The binder covers a mostly helical surface of the ribonuclease VapC from Azospirillum, where arginine and lysine side chains lie among exposed leucine, methionine and tyrosine. It is a 73-residue minibinder that meets this surface with two helices.

Target sequence: MKVMFDSNILLYAYDHSGEFHRTASRDLLKRALSRDSVLTLQSLGEFYWVAKRKQRATEDRIARALANLRRMFPVVAADEECFDAAVSVARDHGIPFWDALLWATAQKAGCDVLFSEDYQDGRKLGRVTIVDPFKIENRDFLDVALPPVE

Starting binder: MTEAEKKRLKRLRRTKAEFLDQFWRDLDAANDEFIRKGMTPEAFAEEERSIDEAFAALEARLTELFAEDAREQ

The two are predicted to dock like this:
């Protein structure tokens, strides 16, 4: 199973203020390194912007975190076809544009699952199922998609 | 993919996961020490050094891992 993550999961892994989300996100990323997983330039860009504004991280720390993530995970980017699909999906399904673009990029990359916290949980768009990895009812699915490291 | 390539990928993936796990622990230790010392300017400067060391360690480990992997191909 091929998986992708939104930016919030990356941000939680670096966030000292939220122990539950930090611990769960770090575990998720560790499992993902053992599996077929990808990040996006969109999520890395959002990581940059939010880390700078909300976590007051220095430019140096943000750049190093992004460089390390890019060395550890394959990274994909949206193209014009992803953009067109995102516009269509946002209109037809009432999904915020940036979420639709992330979905379209996941589909281009051949992902089966997009891990994302929010109201999209359980939604399937094309081949991609959106799953909230922090919901207890998704634990069994999570363990199938990303078996624990050990 | 060959059995040798499967084994190589499994080792690389597990090693990256171990390096990332140690990095998280190093960041947590630095933050815990900062809080324990009362979040003073002096404790902040110490935390900054510890965080820099954690980043440097991860960067060095990844660089060595990829250099080793390149030599094995």
């Amino acid at each position: 199973m091929k998986v992708m993550f939104d930016s919030n999961i990356l941000l939680y892994a670096y966030d000292h203020s939220g122990e539950f989300h930090r611990t769960a996100s770090r575990d998720l990323l560790k499992r993902a390194l053992s599996r077929d997983s990808v990040l996006t330039l969109q999520s890395l860009g959002e990581f940059y912007w939010v880390a700078k504004r909300k976590q007051r991280a220095t430019e140096d720390r943000i750049a190093r975190a992004l460089a390390n993530l890019r060395r550890m995970f394959p990274v994909v980017a949206a193209d014009e076809e992803c953009f067109d699909a995102a516009v269509s999906v946002a209109r037809d399904h009432g999904i915020p544009f940036w979420d639709a673009l992330l979905w379209a990029t996941a589909q281009k990359a051949g992902c089966d699952v997009l891990f994302s916290e929010d109201y999209q949980d359980g939604r399937k768009l094309g081949r991609v199922t959106i799953v909230d990895p922090f919901k207890i009812e998704n634990r069994d699915f999570l363990d199938v998609a990303l078996p624990p490291v050990e | 993919m060959t059995e040798a390539e499967k084994k190589r990928l499994k080792r690389l993936r597990r090693t990256k996961a171990e390096f990332l796990d140690q990095f998280w622990r190093d960041l947590d230790a630095a933050n815990d020490e900062f809080i324990r010392k009362g979040m003073t300017p002096e404790a902040f400067a110490e935390e900054e050094r510890s965080i820099d060391e954690a980043f440097a360690a991860l960067e060095a480990r990844l660089t060595e891992l990829f250099a080793e992997d390149a030599r094995e191909q």

Every structure and binding outcome described here is computed, not measured. Each mutant carries replacements in the binder and is compared with the parent, the best design up to that point.

## Arg13Gln

Arg13Gln underperforms the parent by a wide margin in silico. In helix 1, arginine lies against target Leu33 and Ser34, whereas glutamine reaches only Ser34. Binder Lys16 also loses its packing against target Met72, and binder Asp52 its salt bridge to target Arg61. A long, positive side chain may matter here.

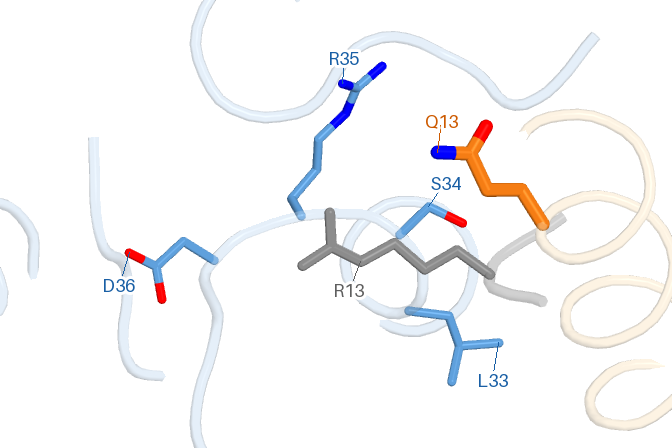
Arg13Gln near target Leu33 and Ser34, with the old side chain gray, the new one orange and target residues blue. Only one of the repeated predictions is pictured each time, with dashes for its possible hydrogen bonds; the text follows the consensus of the predictions, so the two can differ.

## Leu20Tyr + Phe55Glu

Leu20Tyr + Phe55Glu roughly matches the parent in silico and is not kept. Tyrosine retains the leucine's contacts with target Leu33 and Met72. In helix 2, phenylalanine covers target Arg61, Arg64 and Ala65, while glutamate meets only Arg64, forming a salt bridge. The binder shifts, and the new charge pair may offset lost packing.

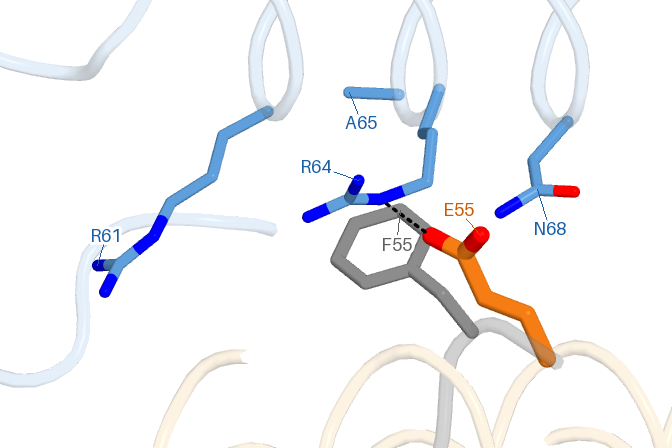
Phe55Glu beside target Arg61, Arg64 and Ala65.

## Phe23Pro + Phe55Glu

In silico, Phe23Pro + Phe55Glu greatly underperforms. The rings that rest on target Tyr14 and around target Arg64 are gone, and the binder cannot be placed reliably. Proline may disrupt helix 1, a likelier cause given that Phe55Glu is tolerated alongside Leu20Tyr, but neither replacement is tested alone.

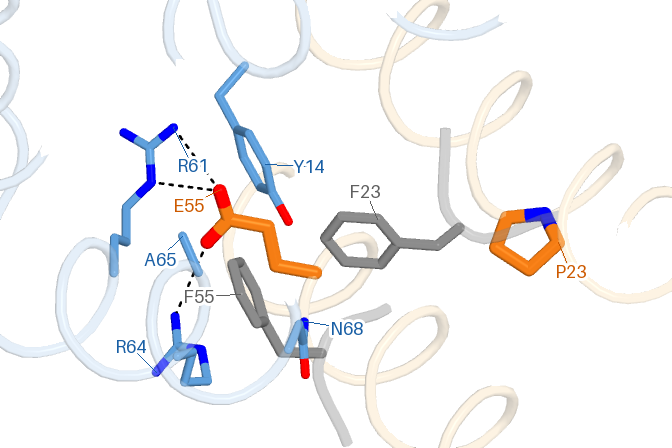
Phe23Pro + Phe55Glu with target Tyr14, Arg61 and Arg64.

## Trp24Phe

Trp24Phe outperforms the parent in silico and is carried forward. Both rings project from helix 1 onto target Ala13, Tyr14 and Arg26, so the contacts do not explain the gain. The smaller ring may simply fit this patch more comfortably.

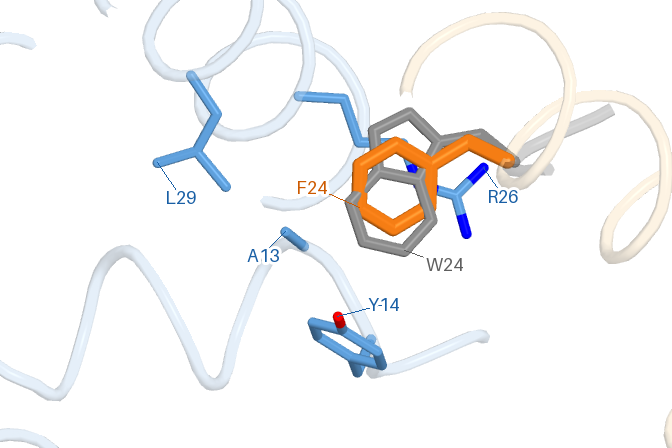
Trp24Phe against target Ala13, Tyr14 and Arg26.

## Glu48Gln + Ala56Thr

With Glu48Gln + Ala56Thr in helix 2, the mutant outperforms in silico, and both replacements join Phe24 in the parent. Glutamine trades a salt bridge to target Arg61 for a hydrogen bond and keeps the backbone hydrogen bond. Threonine hydrogen-bonds to target Arg64, which alanine only grazes. Meanwhile, binder Asp52 loses its salt bridge to that arginine, and binder Arg13 leaves target Leu33. Neutral polar groups appear to suit these arginines, though the credit cannot be divided.

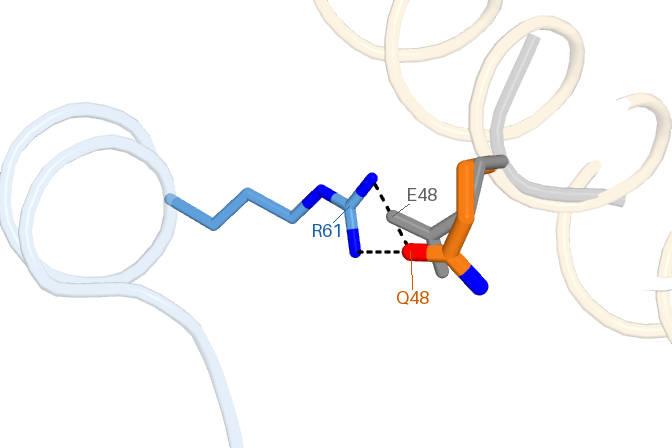
Glu48Gln next to target Arg61.

## Phe24Arg + Leu62His

Phe24Arg + Leu62His underperforms severely in silico, leaving no dependable model of the complex. Arginine would put a positive charge where the ring meets target Arg26, and histidine a polar group where leucine meets target Arg71 and Met72. Either could be responsible.

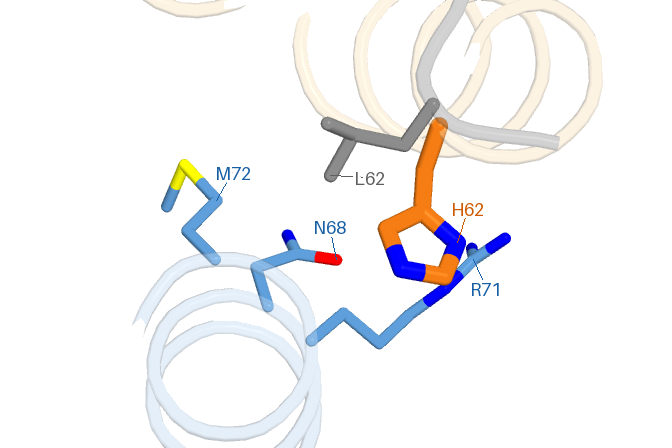
Leu62His, overlaid on the parent's pose, near target Arg71 and Met72.

## Glu59Leu

The single replacement Glu59Leu strongly underperforms in silico. Leucine cannot keep the helix 2 salt bridge to target Arg64, and in a shifted pose it merely brushes target Leu33 and Met72. Binder Gln48 also loses its hydrogen bonds to target Arg61. The glutamate probably helps hold helix 2 in register.

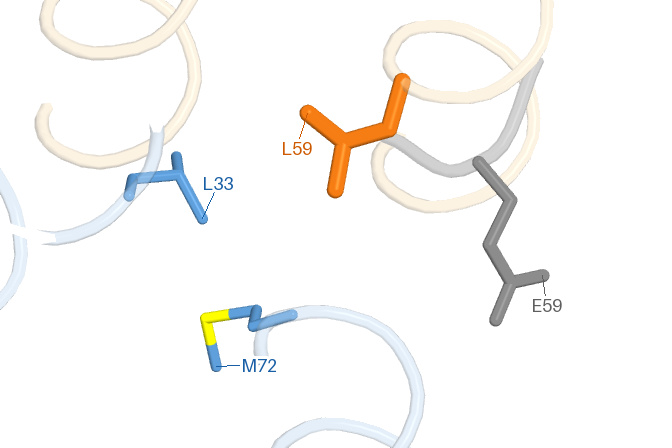
Glu59Leu near target Leu33 and Met72, with the parent overlaid on the new pose.

## Phe23His + Asp52Asn

Together, Phe23His + Asp52Asn underperform heavily in silico. Position 23 leaves target Tyr14 and only skims target Asn68. Position 52 gives up its salt bridge to target Arg61, instead touching target Arg64 and hydrogen-bonding to Asn68. Binder Gln48 loses its bonds to Arg61 too, suggesting that both helices lose their footing.

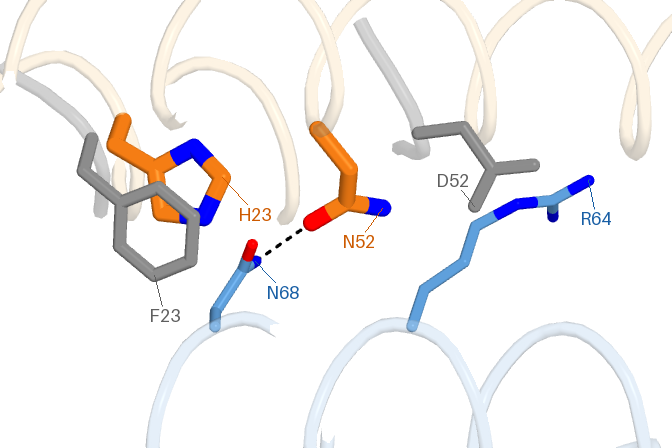
Phe23His + Asp52Asn near target Arg64 and Asn68, with the parent overlaid on the new pose.

## Lys16Leu + Phe24Leu

The mutant Lys16Leu + Phe24Leu underperforms in silico. Binder Leu16 touches target Leu33 and Met72 but cannot make the lysine's hydrogen bond to the Met72 backbone. Binder Leu24 stays against target Arg26 and adds a backbone hydrogen bond, yet loses target Ala13 and Tyr14. Hydrophobicity alone seems insufficient at one or both sites.

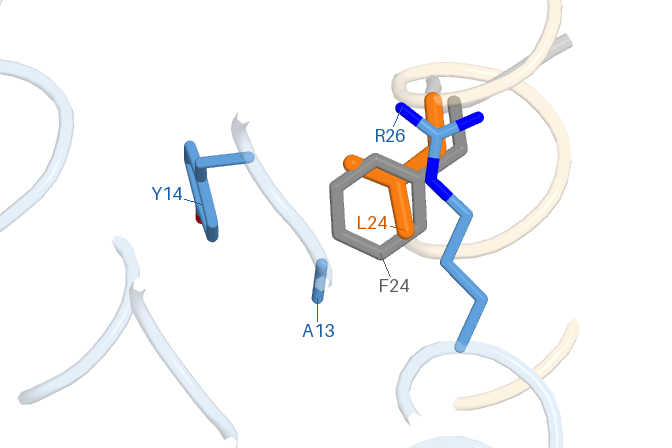
Phe24Leu with target Ala13, Tyr14 and Arg26.

## Asn31His

Asn31His performs about level with the parent in silico, so asparagine stays. Histidine in helix 1 settles against target His16, which asparagine hardly reaches, but the fuller contact apparently adds little.

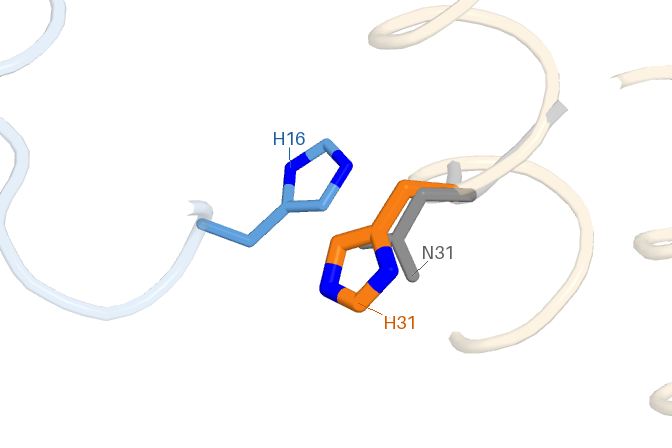
Asn31His beside target His16.

## Ala17Ile + Glu33Ala

Ala17Ile + Glu33Ala, both in helix 1, underperforms by a large margin in silico. Alanine at 17 sits against target Lys30 and Leu33, while isoleucine makes only glancing contact. The binder moves, separating its Asp21 from packing with target Lys30 and its Phe23 from target Tyr14. Crowding by the branched side chain is plausible, although binder position 33, with no steady target contact, could act indirectly.

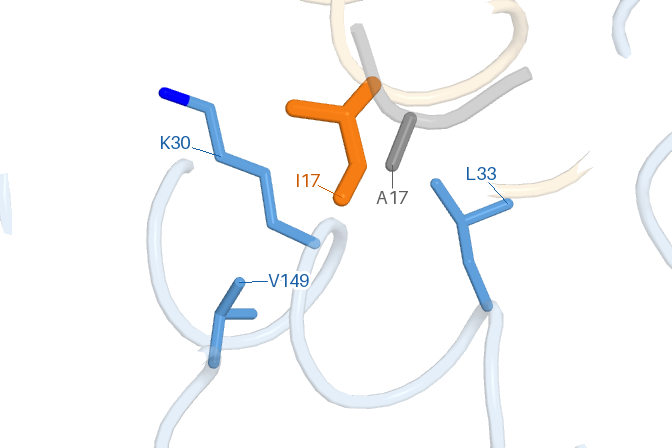
Ala17Ile near target Lys30 and Leu33, with the parent overlaid on the new pose.

## Phe24Val + Glu59Gln

In silico, Phe24Val + Glu59Gln underperforms drastically, and its placement is uncertain. Valine is probably too short to cover target Ala13 and Tyr14 as the ring does, and glutamine lacks the charge that pairs with target Arg64.

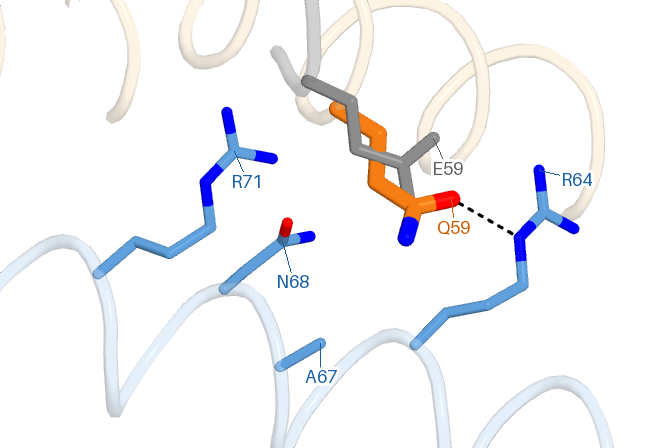
Glu59Gln with target Arg64 and Asn68.

## Phe66Leu

Phe66Leu greatly underperforms the parent in silico. The ring, late in helix 2, lies against target Arg71, and with leucine no reliable arrangement emerges. A flat aromatic face can stack with arginine's charged group, which may be why another hydrophobic residue does not substitute.

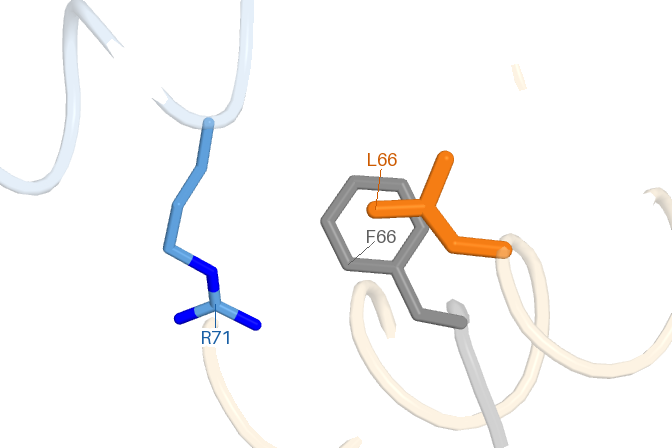
Phe66Leu next to target Arg71.

## Glu59Asp + Leu62Ala

The pair Glu59Asp + Leu62Ala underperforms sharply in silico and yields no trustworthy pose. Both side chains are shortened: aspartate keeps its charge but may not reach target Arg64, and alanine would leave a gap beside target Arg71 and Met72.

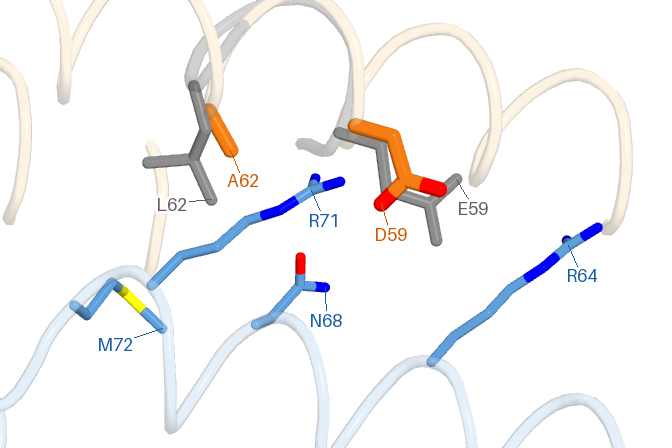
Glu59Asp + Leu62Ala with target Arg64, Arg71 and Met72.

## Leu58His

Leu58His is on a par with the parent in silico and is not adopted. Either side chain reaches from helix 2 to target Asn68, whose polar amide seems to accept both neighbours.

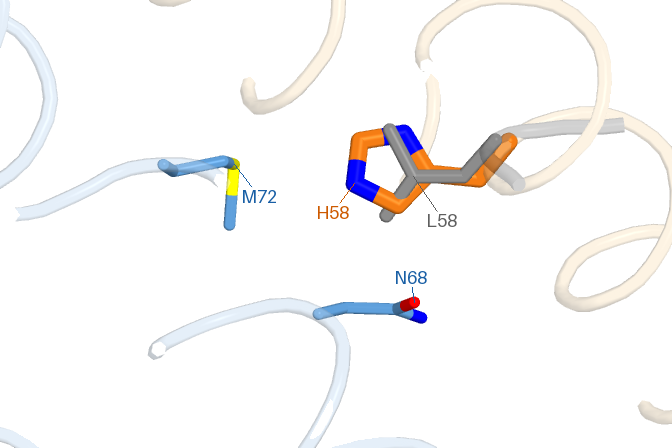
Leu58His near target Asn68 and Met72.

## Lys16Arg + Asp52Glu

Lys16Arg + Asp52Glu underperforms the parent in silico. Arginine preserves the lysine's contacts with target Met72. The longer acid at 52 switches its salt bridge from target Arg61 to Arg64 and lies near the like-charged target Asp60, while binder Thr56 loses its hydrogen bond to Arg64. That rearrangement may be the cost, though it is not isolated from Lys16Arg.

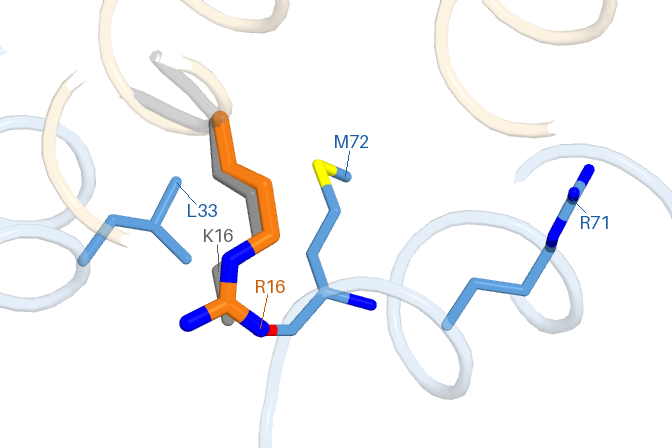
Lys16Arg near target Leu33 and Met72.

## Leu20Ile + Phe24Asp

Carrying Leu20Ile + Phe24Asp, the binder underperforms severely in silico and finds no well-defined position. Aspartate might pair with target Arg26, but offers no ring for target Ala13 and Tyr14. Isoleucine may also fit target Leu33 and Met72 less well than leucine.

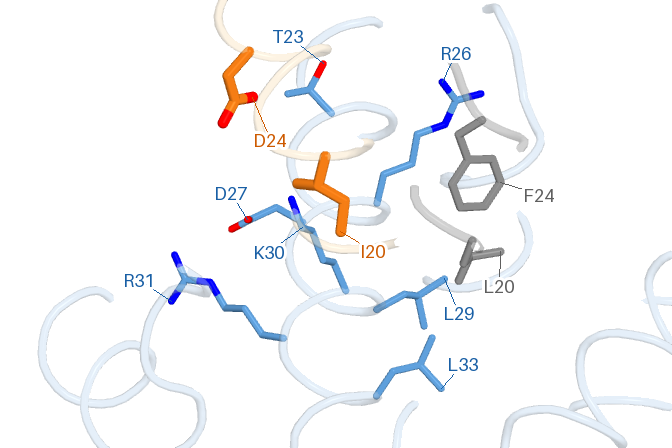
Leu20Ile + Phe24Asp, overlaid on the parent's pose, near target Arg26, Lys30 and Leu33.

## Arg13Lys

Arg13Lys makes little difference in silico, and the parent is retained. Lysine touches target Ser34 just as arginine does. Set beside the glutamine result, this suggests that positive charge or length matters more than arginine itself.

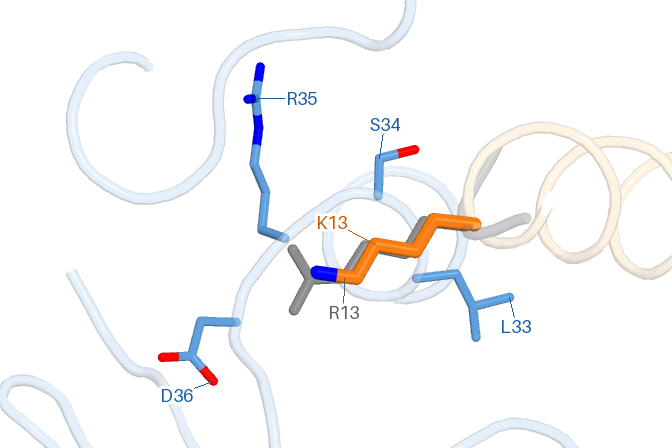
Arg13Lys beside target Leu33 and Ser34.

## The final design and what the target favors

The best design is Trp24Phe + Glu48Gln + Ala56Thr, which outperforms the starting binder in silico and has a confidently predicted interface.

Final sequence: MTEAEKKRLKRLRRTKAEFLDQFFRDLDAANDEFIRKGMTPEAFAEEQRSIDEAFTALEARLTELFAEDAREQ

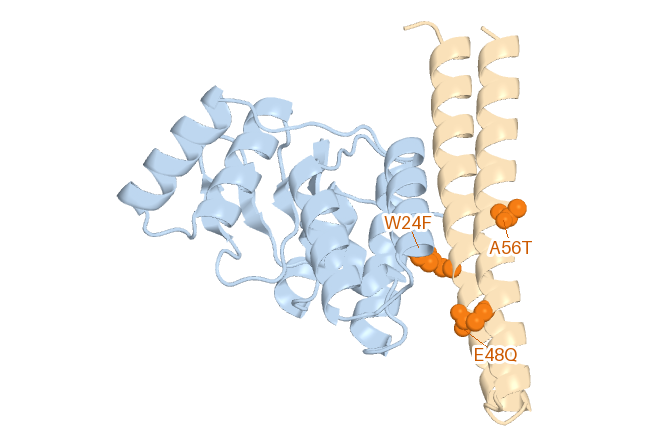
The final complex, with the target pale blue, the binder pale orange and the replaced side chains as orange spheres.

On binder helix 1, the predictions favor phenylalanine at 23 and 24 against target Tyr14, with phenylalanine preferred to tryptophan at 24. They also favor a long positive residue at 13, lysine at 16, alanine at 17 and a sizeable side chain such as leucine at 20. Binder Asp21 and Asp28 pair with target Lys30 and Arg26 but are never varied.

On helix 2, the predictions favor partners for the target's arginines: binder Gln48 and Asp52 for Arg61, binder Thr56 and Glu59 for Arg64, and binder Leu62 and Phe66 for Arg71. Positions 31 and 58 tolerate histidine. The clearest things to avoid are losing the positive residue at 13, the acid at 59 or the ring at 66. Paired replacements also argue, less directly, against proline in helix 1, bulk at 17, non-aromatic residues at 24 and small or polar residues at 62.